Reshaping a minibinder against a DinB-like protein

The target is a DinB-like domain-containing protein from Mucilaginibacter. Its binding site is mostly helical, with hydrophobic side chains set among charged ones and a loop alongside.

Target sequence: MDTPEQQITQMIDDFLIRLITTDVNWDFKPLADRWSRKEIIGHLIDSANNNLNRFVRCTYEQNFKLIYAQDEWVAAQHYQDAKVDDLLTIWRLLNRQISRVLKNYPPSLLQNTCDTGKTDVSLHTVEWLANDYVRHLEHHLRQIIDWETGDNLINY

Starting minibinder, 78 residues: DLEIEPDELVLKMTAKEIERYIMREGREFLRRMDAHAEAEGLVGVEAFKADDRGWKKFKKFTRKLMKLVREKEAAAAQ

Folding the sequences together gives this model.
Amino acid sequence: MDTPEQQITQMIDDFLIRLITTDVNWDFKPLADRWSRKEIIGHLIDSANNNLNRFVRCTYEQNFKLIYAQDEWVAAQHYQDAKVDDLLTIWRLLNRQISRVLKNYPPSLLQNTCDTGKTDVSLHTVEWLANDYVRHLEHHLRQIIDWETGDNLINY
Amino acid sequence: DLEIEPDELVLKMTAKEIERYIMREGREFLRRMDAHAEAEGLVGVEAFKADDRGWKKFKKFTRKLMKLVREKEAAAAQ
């Protein structure tokens, strides 16, 4: 099983390679209250920002509390008006920094906890959060390109 | 600066084989870029510029191969 930082790097790279060969309708909103694919990348930028904070803060704070309001973040960022290449660059570089932080994470600190509870305390280790970040990242990337149904580059 | 060029054997590949080749070579090229930056101690602006140049080279490599893929697909349809 690959480490979380290896999985992040692989997913980012594979996705960017697939984008070169896939025609993505970035601006299309299927419903007014649904995110476009551009806004999904924007949400992943927000996720990277907040989780980088969690990973860093947990090296020197116990039970650091961080939750964020994802819909309010996407709305405030105005991603629909941005150049998608700028968003992809920000997203790629933030995730490279996350991978660097996780790769160099002191093993003794992987069991430090972050509080992600909205109402009640909900403690998760850095190790758990790193794996959950990978899961969340894959989930949203498949919303942009579903590589098992719309992209055949991997199936061989 | 790192380079990437298609192997001449791609001319014998099917369209689907070339697509798999793109993914394998892309992963390897990106790993080479990271290893090169680390070995050279590239930091800050120089690391960013090297990364940008590498991505531009890989995009050019991929577009060249996808042109060949489309030609092979068109030939197979005739």
């Amino acid at each position: 099983m690959d480490t979380p930082e290896q999985q992040i790097t692989q997913m980012i790279d594979d996705f960017l390679i697939r984008l070169i060969t896939t025609d993505v309708n970035w601006d299309f909103k299927p419903l007014a209250d649904r995110w476009s694919r551009k806004e999904i990348i924007g949400h992943l930028i927000d996720s990277a920002n907040n989780n980088l904070n969690r990973f860093v803060r947990c090296t020197y704070e116990q039970n650091f509390k961080l939750i964020y309001a994802q819909d309010e973040w996407v709305a405030a960022q105005h991603y629909q008006d941005a150049k998608v290449d700028d968003l992809l660059t920000i997203w790629r570089l933030l995730n490279r920094q996350i991978s660097r932080v996780l790769k160099n994470y002191p093993p003794s600190l992987l069991q430090n906890t972050c509080d992600t509870g909205k109402t009640d305390v909900s403690l998760h280790t850095v190790e758990w959060l790193a794996n959950d970040y990978v899961r969340h990242l894959e989930h949203h990337l498949r919303q942009i390109i579903d590589w098992e149904t719309g992209d055949n580059l991997i199936n061989y | 600066d790192l380079e990437i060029e298609p192997d001449e054997l791609v001319l014998k590949m099917t369209a689907k084989e070339i697509e798999r080749y793109i993914m394998r070579e892309g992963r390897e090229f990106l790993r080479r870029m990271d290893a090169h930056a680390e070995a050279e101690g590239l930091v800050g602006v120089e690391a960013f510029k090297a990364d940008d140049r590498g991505w531009k080279k890989f995009k050019k490599f991929t577009r060249k191969l996808m042109k060949l893929v489309r030609e092979k697909e068109a030939a197979a349809a005739q």

The site includes target Leu16, Ile17 and Ile20, the acidic Asp13 and Asp14, the basic Arg92 and Arg96, and Leu153 in the loop. The binder meets it with helices 2 and 3. Every structure and outcome here is computed rather than measured. Each step makes replacements in the working design, the best so far, and residues below are the binder's unless assigned to the target.

Step 1 puts threonine in place of Arg27, on helix 2. Predicted affinity is far lower than that of the starting design. Arg27 forms a salt bridge with target Asp14, despite lying near target Arg18. The variant has no reliable pose, probably because short, neutral threonine cannot supply that bridge.

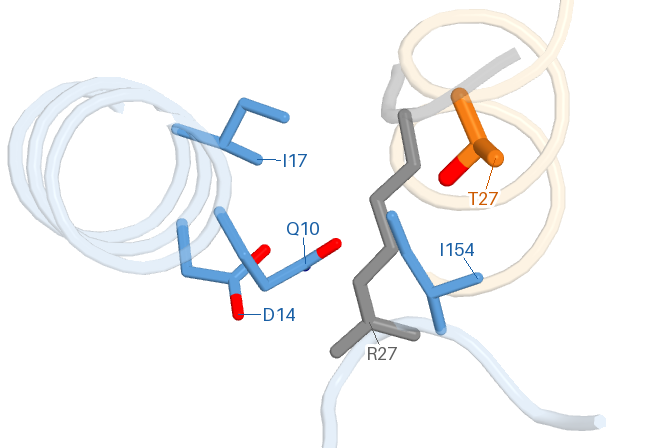
Threonine (orange) in place of Arg27 (gray), with target Gln10, Asp14, Ile17 and Ile154 in blue. Dashes in these pictures mark polar contacts in a single prediction; the description keeps to bonds found in a majority of the models.

Step 2 tries serine in place of Gly26, on helix 2. The verdict is a predicted loss. Glycine only grazes target Ile17, and with serine the binder cannot be placed with confidence. The helix may pass too close to the target to admit a side chain.

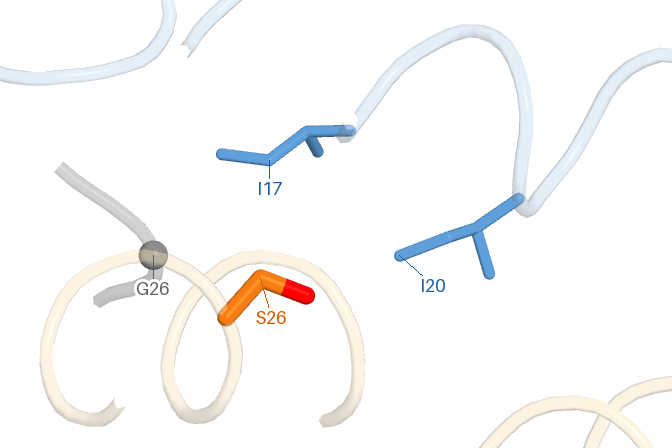
Serine in place of Gly26, with target Ile17 and Ile20.

In step 3, the computed call for glutamate in place of Lys16 is essentially no change. Neither side chain makes lasting contact with the target from this part of helix 2, which may explain why charge reversal is tolerated. Lys16 stays.

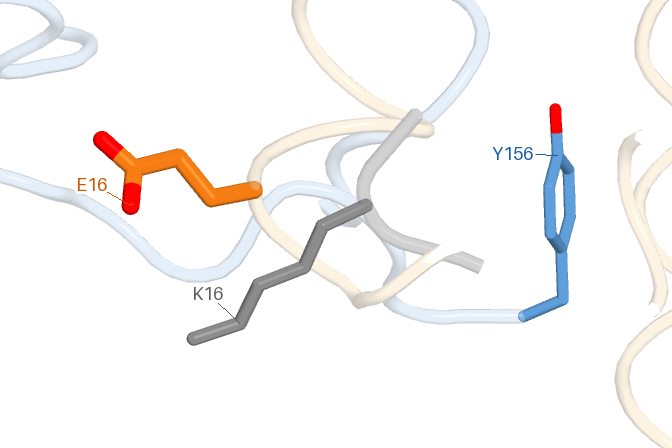
Glutamate in place of Lys16, with target Tyr156.

Step 4, with leucine in place of Asp34 on helix 2, is expected to bind less avidly than the working design. Aspartate pairs with target Arg96. Leucine has no charge to offer, a likely reason that no convincing complex emerges.

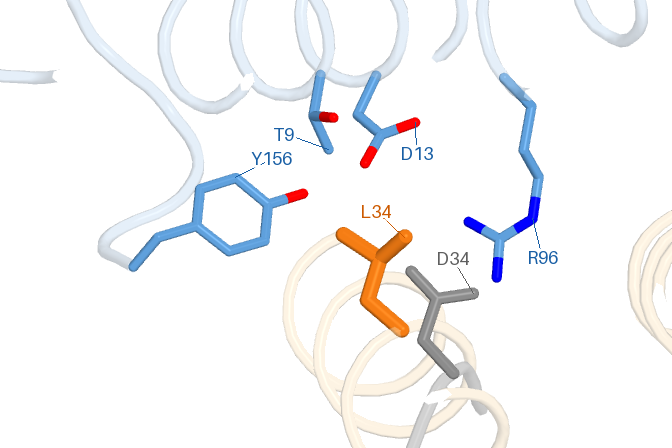
Leucine in place of Asp34, with target Thr9, Asp13 and Arg96.

Step 5 combines leucine in place of both Lys16 and Gly26 with glutamate in place of Asp34. Modelled affinity is far lower, and the pose is uncertain. Leucine at 26 may crowd target Ile17, and the longer acid may pair poorly with target Arg96, but the effects cannot be separated.

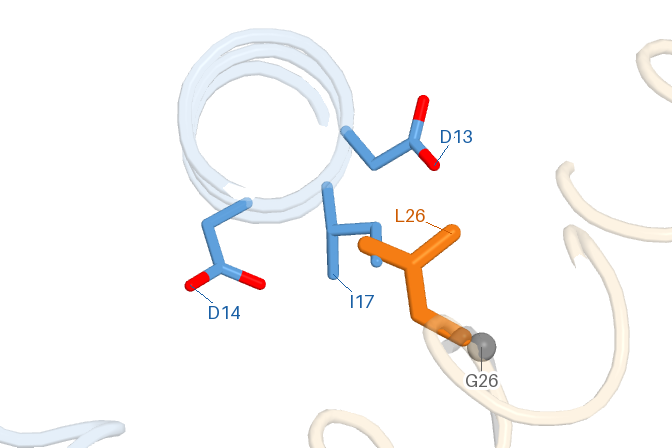
Leucine in place of Gly26, laid onto the earlier pose, with target Asp13, Asp14 and Ile17.

Step 6 tries arginine in place of Met66, on helix 3. The prediction is a loss. Methionine rests against target Thr21, whereas the variant finds no dependable fit. A charged group may be unwelcome in that packing.

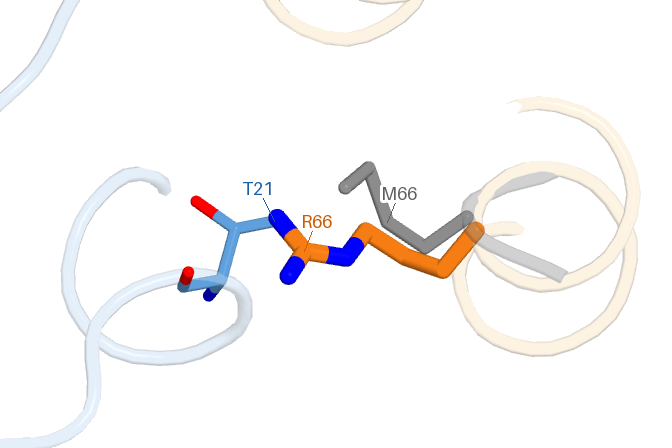
Arginine in place of Met66, laid onto the earlier pose, with target Thr21.

Step 7 brings lysine in place of Arg20, phenylalanine in place of Leu30 and glutamine in place of Asp52. The computed call is a large gain, and all three enter the working design. From helix 2, Leu30 touches target Asp13 and Ile17; the broader ring keeps both and adds target Leu16 and Arg92. Position 20 trades a faint contact with target Leu153 for one with target Asp151, while position 52 has no steady partner before or after.

The pose also shifts: Asp34 gains a bridge to target Arg92, Ile22 meets target Leu153, and Phe48 leaves target Leu93. Fuller packing by the ring is a plausible explanation, though this step isolates none of the three.

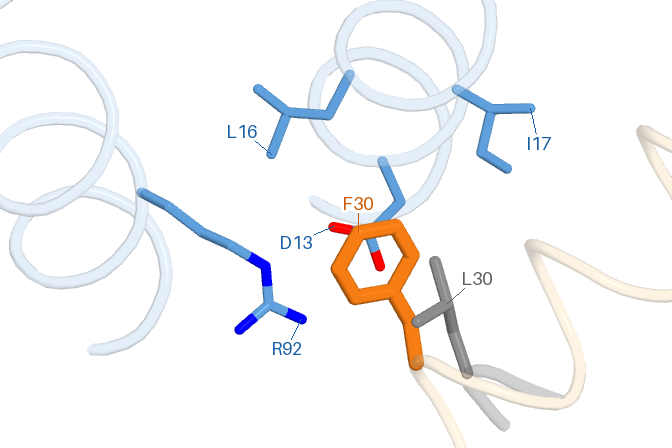
Phenylalanine in place of Leu30, with target Asp13, Leu16, Ile17 and Arg92.

Step 8, with isoleucine in place of Met66, is expected to bind about as well as the working design. In the shifted pose, either side chain lies against target Thr21, Leu153 and Ile154, suggesting that nonpolar character matters more than exact shape. Met66 stays.

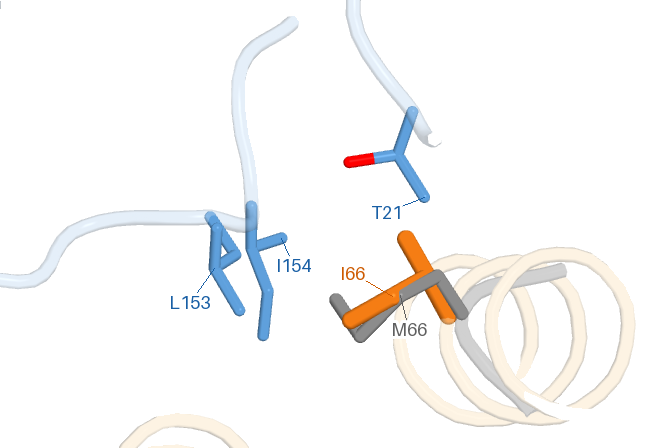
Isoleucine in place of Met66, with target Thr21, Leu153 and Ile154.

Step 9 puts leucine in place of both Met23 and Gly26, and glutamate in place of Asp34. Predicted affinity falls steeply, leaving no trustworthy pose. Met23, on helix 2, spans target Asp14, Ile17, Arg18 and Leu153, a surface that branched leucine may follow less well. The other two replacements also appear in step 5, however, and could account for the loss.

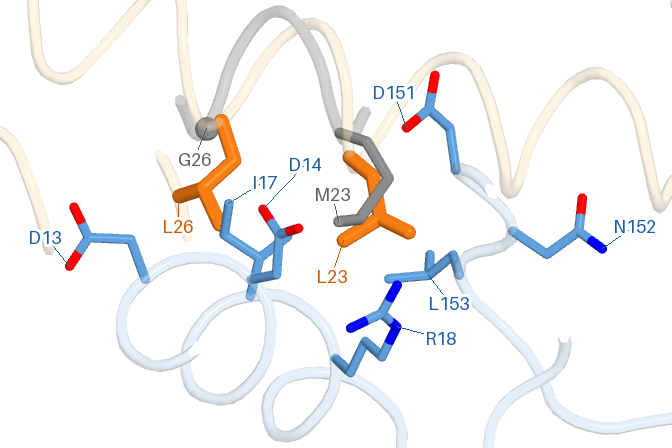
Leucines in place of Met23 and Gly26, laid onto the earlier pose, with target Asp14, Ile17, Arg18 and Leu153.

Step 10 tries tyrosine in place of Met23, asparagine in place of Arg27 and tryptophan in place of Arg70. The verdict is a large predicted loss. Tyrosine still meets target Ile17 and Leu153 and hydrogen bonds to target Arg18. Asparagine swaps salt bridges with target Asp14 and Asp151 for hydrogen bonds to target Gln10 and Asp14. On helix 3, tryptophan leans on target Thr21 and Asn155, where arginine only brushes the former. The new contacts apparently cannot repay the lost charge pairing and methionine packing.

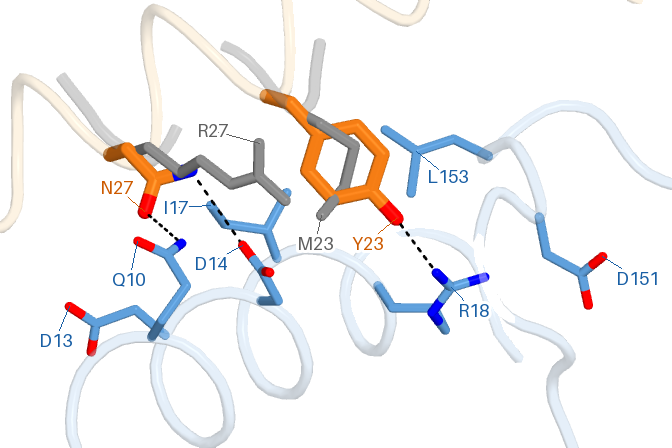
Tyrosine in place of Met23 and asparagine in place of Arg27, with target Gln10, Asp14, Ile17 and Arg18.

Step 11 combines asparagine in place of Arg27, tyrosine in place of Asp34 and threonine in place of Arg70. The computed call is a loss. Asparagine makes the same swap as before, and threonine has no steady partner. Tyrosine settles against target Thr9 and Asp13, giving up the bridges to target Arg92 and Arg96, and the pose moves. Neutral contacts again seem poor substitutes for salt bridges.

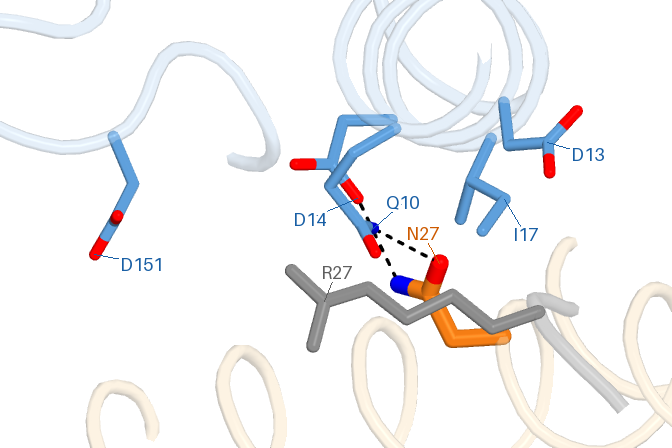
Asparagine in place of Arg27, with target Gln10, Asp14 and Asp151.

Step 12, with arginine in place of Glu19 on helix 2, is expected to bind more avidly and becomes the working design. Glutamate lies against target Leu153 and Ile154, yet arginine holds no steady contact, and Ile22 also loses touch with target Leu153. The contacts do not explain this gain.

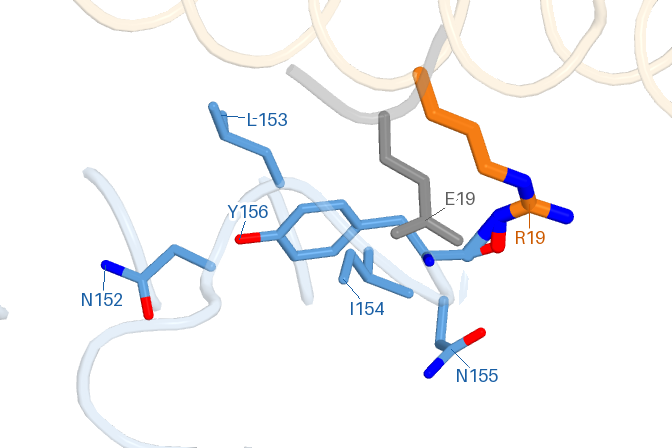
Arginine in place of Glu19, with target Asn152 through Tyr156.

Step 13 puts leucine in place of Gly26, tryptophan in place of Lys59 and leucine in place of Thr62. Modelled affinity is far lower, with no reliable pose. On helix 3, Lys59 and Thr62 both touch target Ile20, and the lysine pairs with target Asp85. Losing that charge could hurt, as could added bulk at any of the three positions.

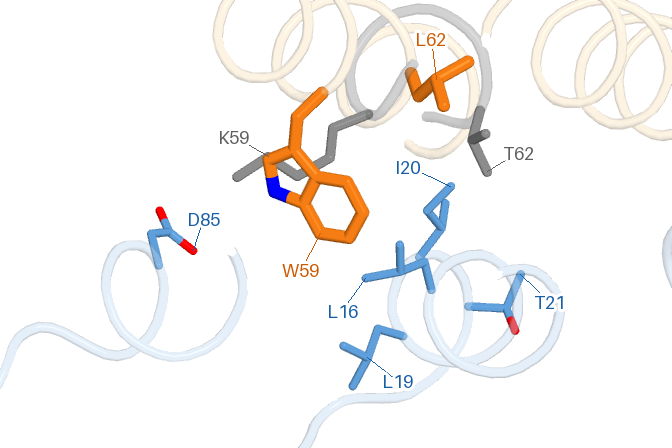
Tryptophan in place of Lys59 and leucine in place of Thr62, with target Ile20, Thr21 and Asp85.

Step 14 tries valine in place of Phe30. The prediction is a large loss. Valine reaches only target Asp13, abandoning target Leu16, Ile17 and Arg92, and as the pose shifts Asp34 loses its bridge to that arginine. This single replacement supports the idea that position 30 needs a large hydrophobic group.

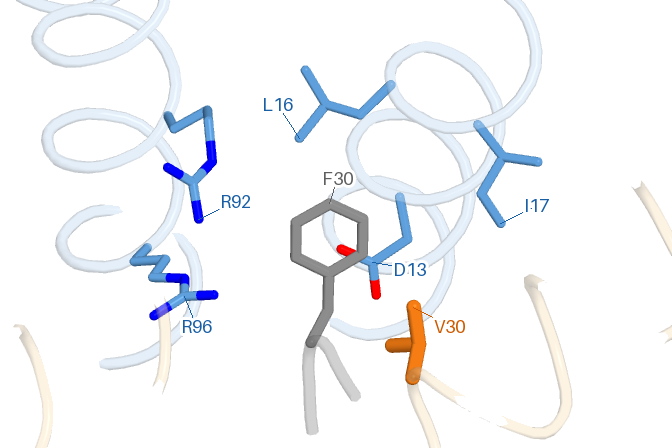
Valine in place of Phe30, with target Asp13, Leu16, Ile17 and Arg92.

Step 15 brings tyrosine in place of both Lys20 and Met23, and tryptophan in place of Phe58. The computed call is a large loss, and the binder's placement is uncertain. In the working design Lys20 has no steady partner, Met23 touches target Asp14, Ile17 and Tyr156, and Phe58 covers target Ile17 and Ile20. Bulkier rings may overfill the space around those isoleucines.

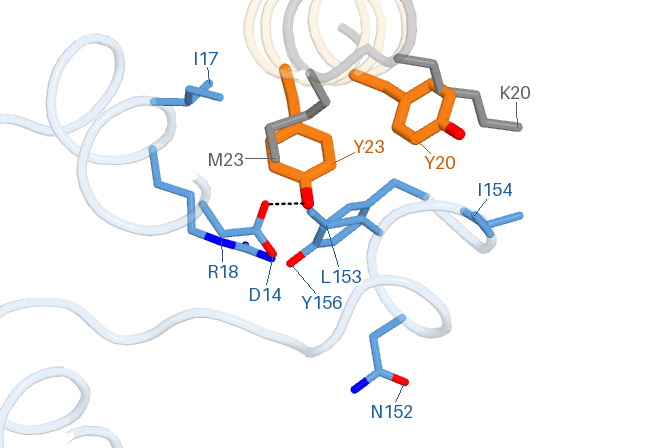
Tyrosines in place of Lys20 and Met23, with target Asp14, Ile17, Leu153 and Tyr156.

Step 16, with leucine in place of Phe58 on helix 3, is expected to bind more tightly and is carried forward. Leucine keeps target Ile20 but releases target Ile17. Meanwhile Arg63 joins in against target Ile20, and Asp51 leaves target Thr89. The smaller side chain may let the helix settle more comfortably.

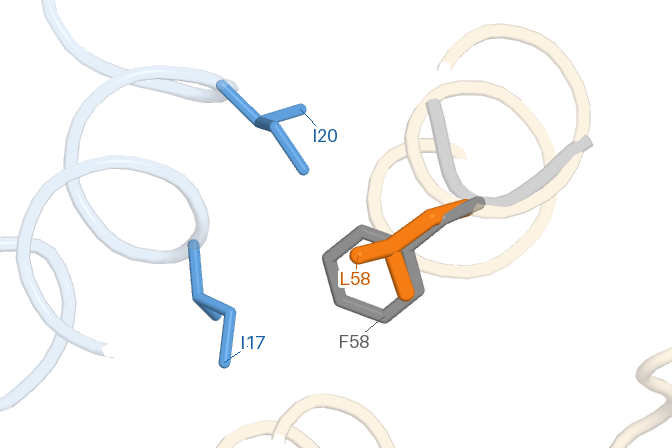
Leucine in place of Phe58, with target Ile17 and Ile20.

Step 17 puts isoleucine in place of Ala47, on helix 3. Predicted affinity is lower than that of the working design. Alanine scarcely reaches target Leu93, while isoleucine packs against it. That looks favorable, so the contacts leave the loss unexplained.

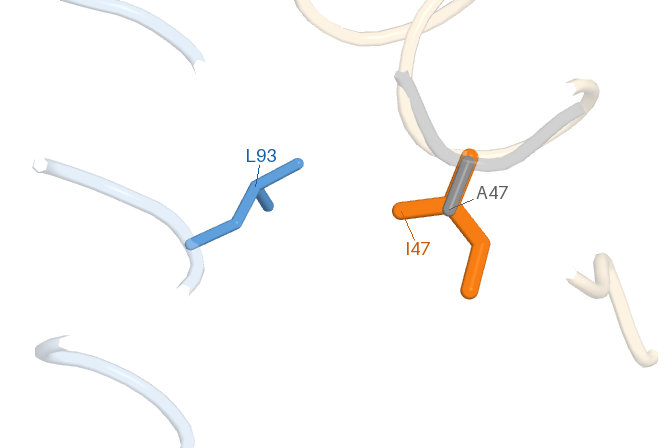
Isoleucine in place of Ala47, with target Leu93.

Step 18 tries valine in place of Met23, aspartate in place of Phe30 and histidine in place of Arg63. The verdict is a large predicted loss, without a credible pose. Aspartate would set a negative charge beside target Asp13 and the nonpolar target Leu16 and Ile17. The shorter side chains at 23 and 63 may also give up packing on target Ile17 and Ile20, respectively.

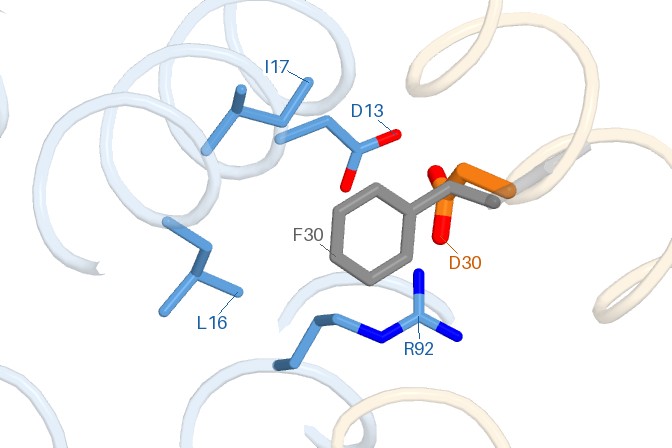
Aspartate in place of Phe30, laid onto the earlier pose, with target Asp13, Leu16, Ile17 and Arg92.

In step 19, the computed call for phenylalanine in place of Gly26 is a large loss. Glycine just skims target Ile17, and with the ring no dependable complex is found. As with serine and the leucine combinations, lack of room is the likely cause.

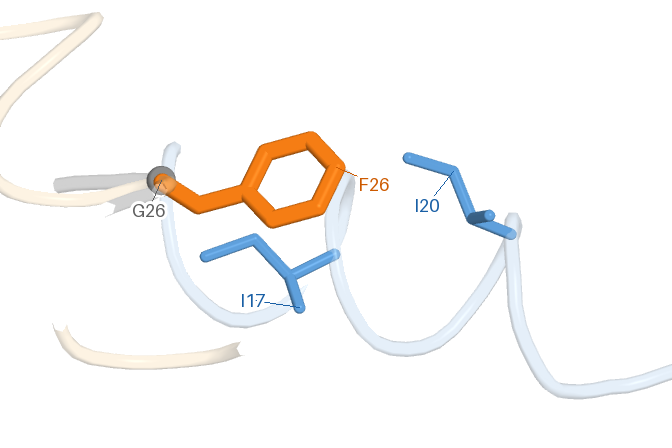
Phenylalanine in place of Gly26, with target Ile17 and Ile20.

The best design overall is that of step 16, carrying Arg19, Lys20, Phe30, Gln52 and Leu58. It is predicted to bind far better than the start, through a confidently modelled interface.

Its sequence: DLEIEPDELVLKMTAKEIRKYIMREGREFFRRMDAHAEAEGLVGVEAFKADQRGWKKLKKFTRKLMKLVREKEAAAAQ

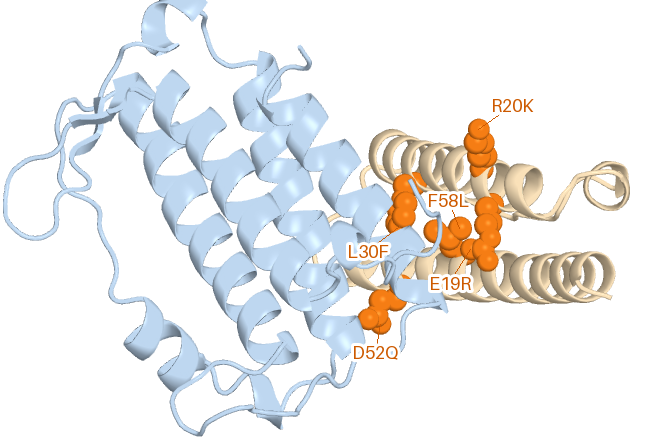
The final complex, with the target pale blue, the binder pale orange and side chains that differ from the start as orange spheres.

The predictions favor a binder that covers target Leu16, Ile17 and Ile20 without crowding them. On helix 2, that means a large aromatic at 30, flexible methionine at 23 and glycine at 26. On helix 3, Trp55, Leu58, Lys59, Thr62 and Arg63 gather around target Ile20, with leucine preferred to phenylalanine at 58 and methionine or isoleucine suiting 66.

Around this core they favor complementary charges: Arg27 for target Asp14, Asp34 for target Arg92 and Arg96, Asp51 for target Arg92, and Lys59 for target Asp85. In the final model, Phe48 and Gln52 also engage target Asp86 and Thr89, and Arg19 hydrogen bonds to the backbone of target Leu153. The predictions argue against a side chain at 26, a small or acidic residue at 30, neutral residues at 27 or 34, isoleucine at 47 and arginine at 66.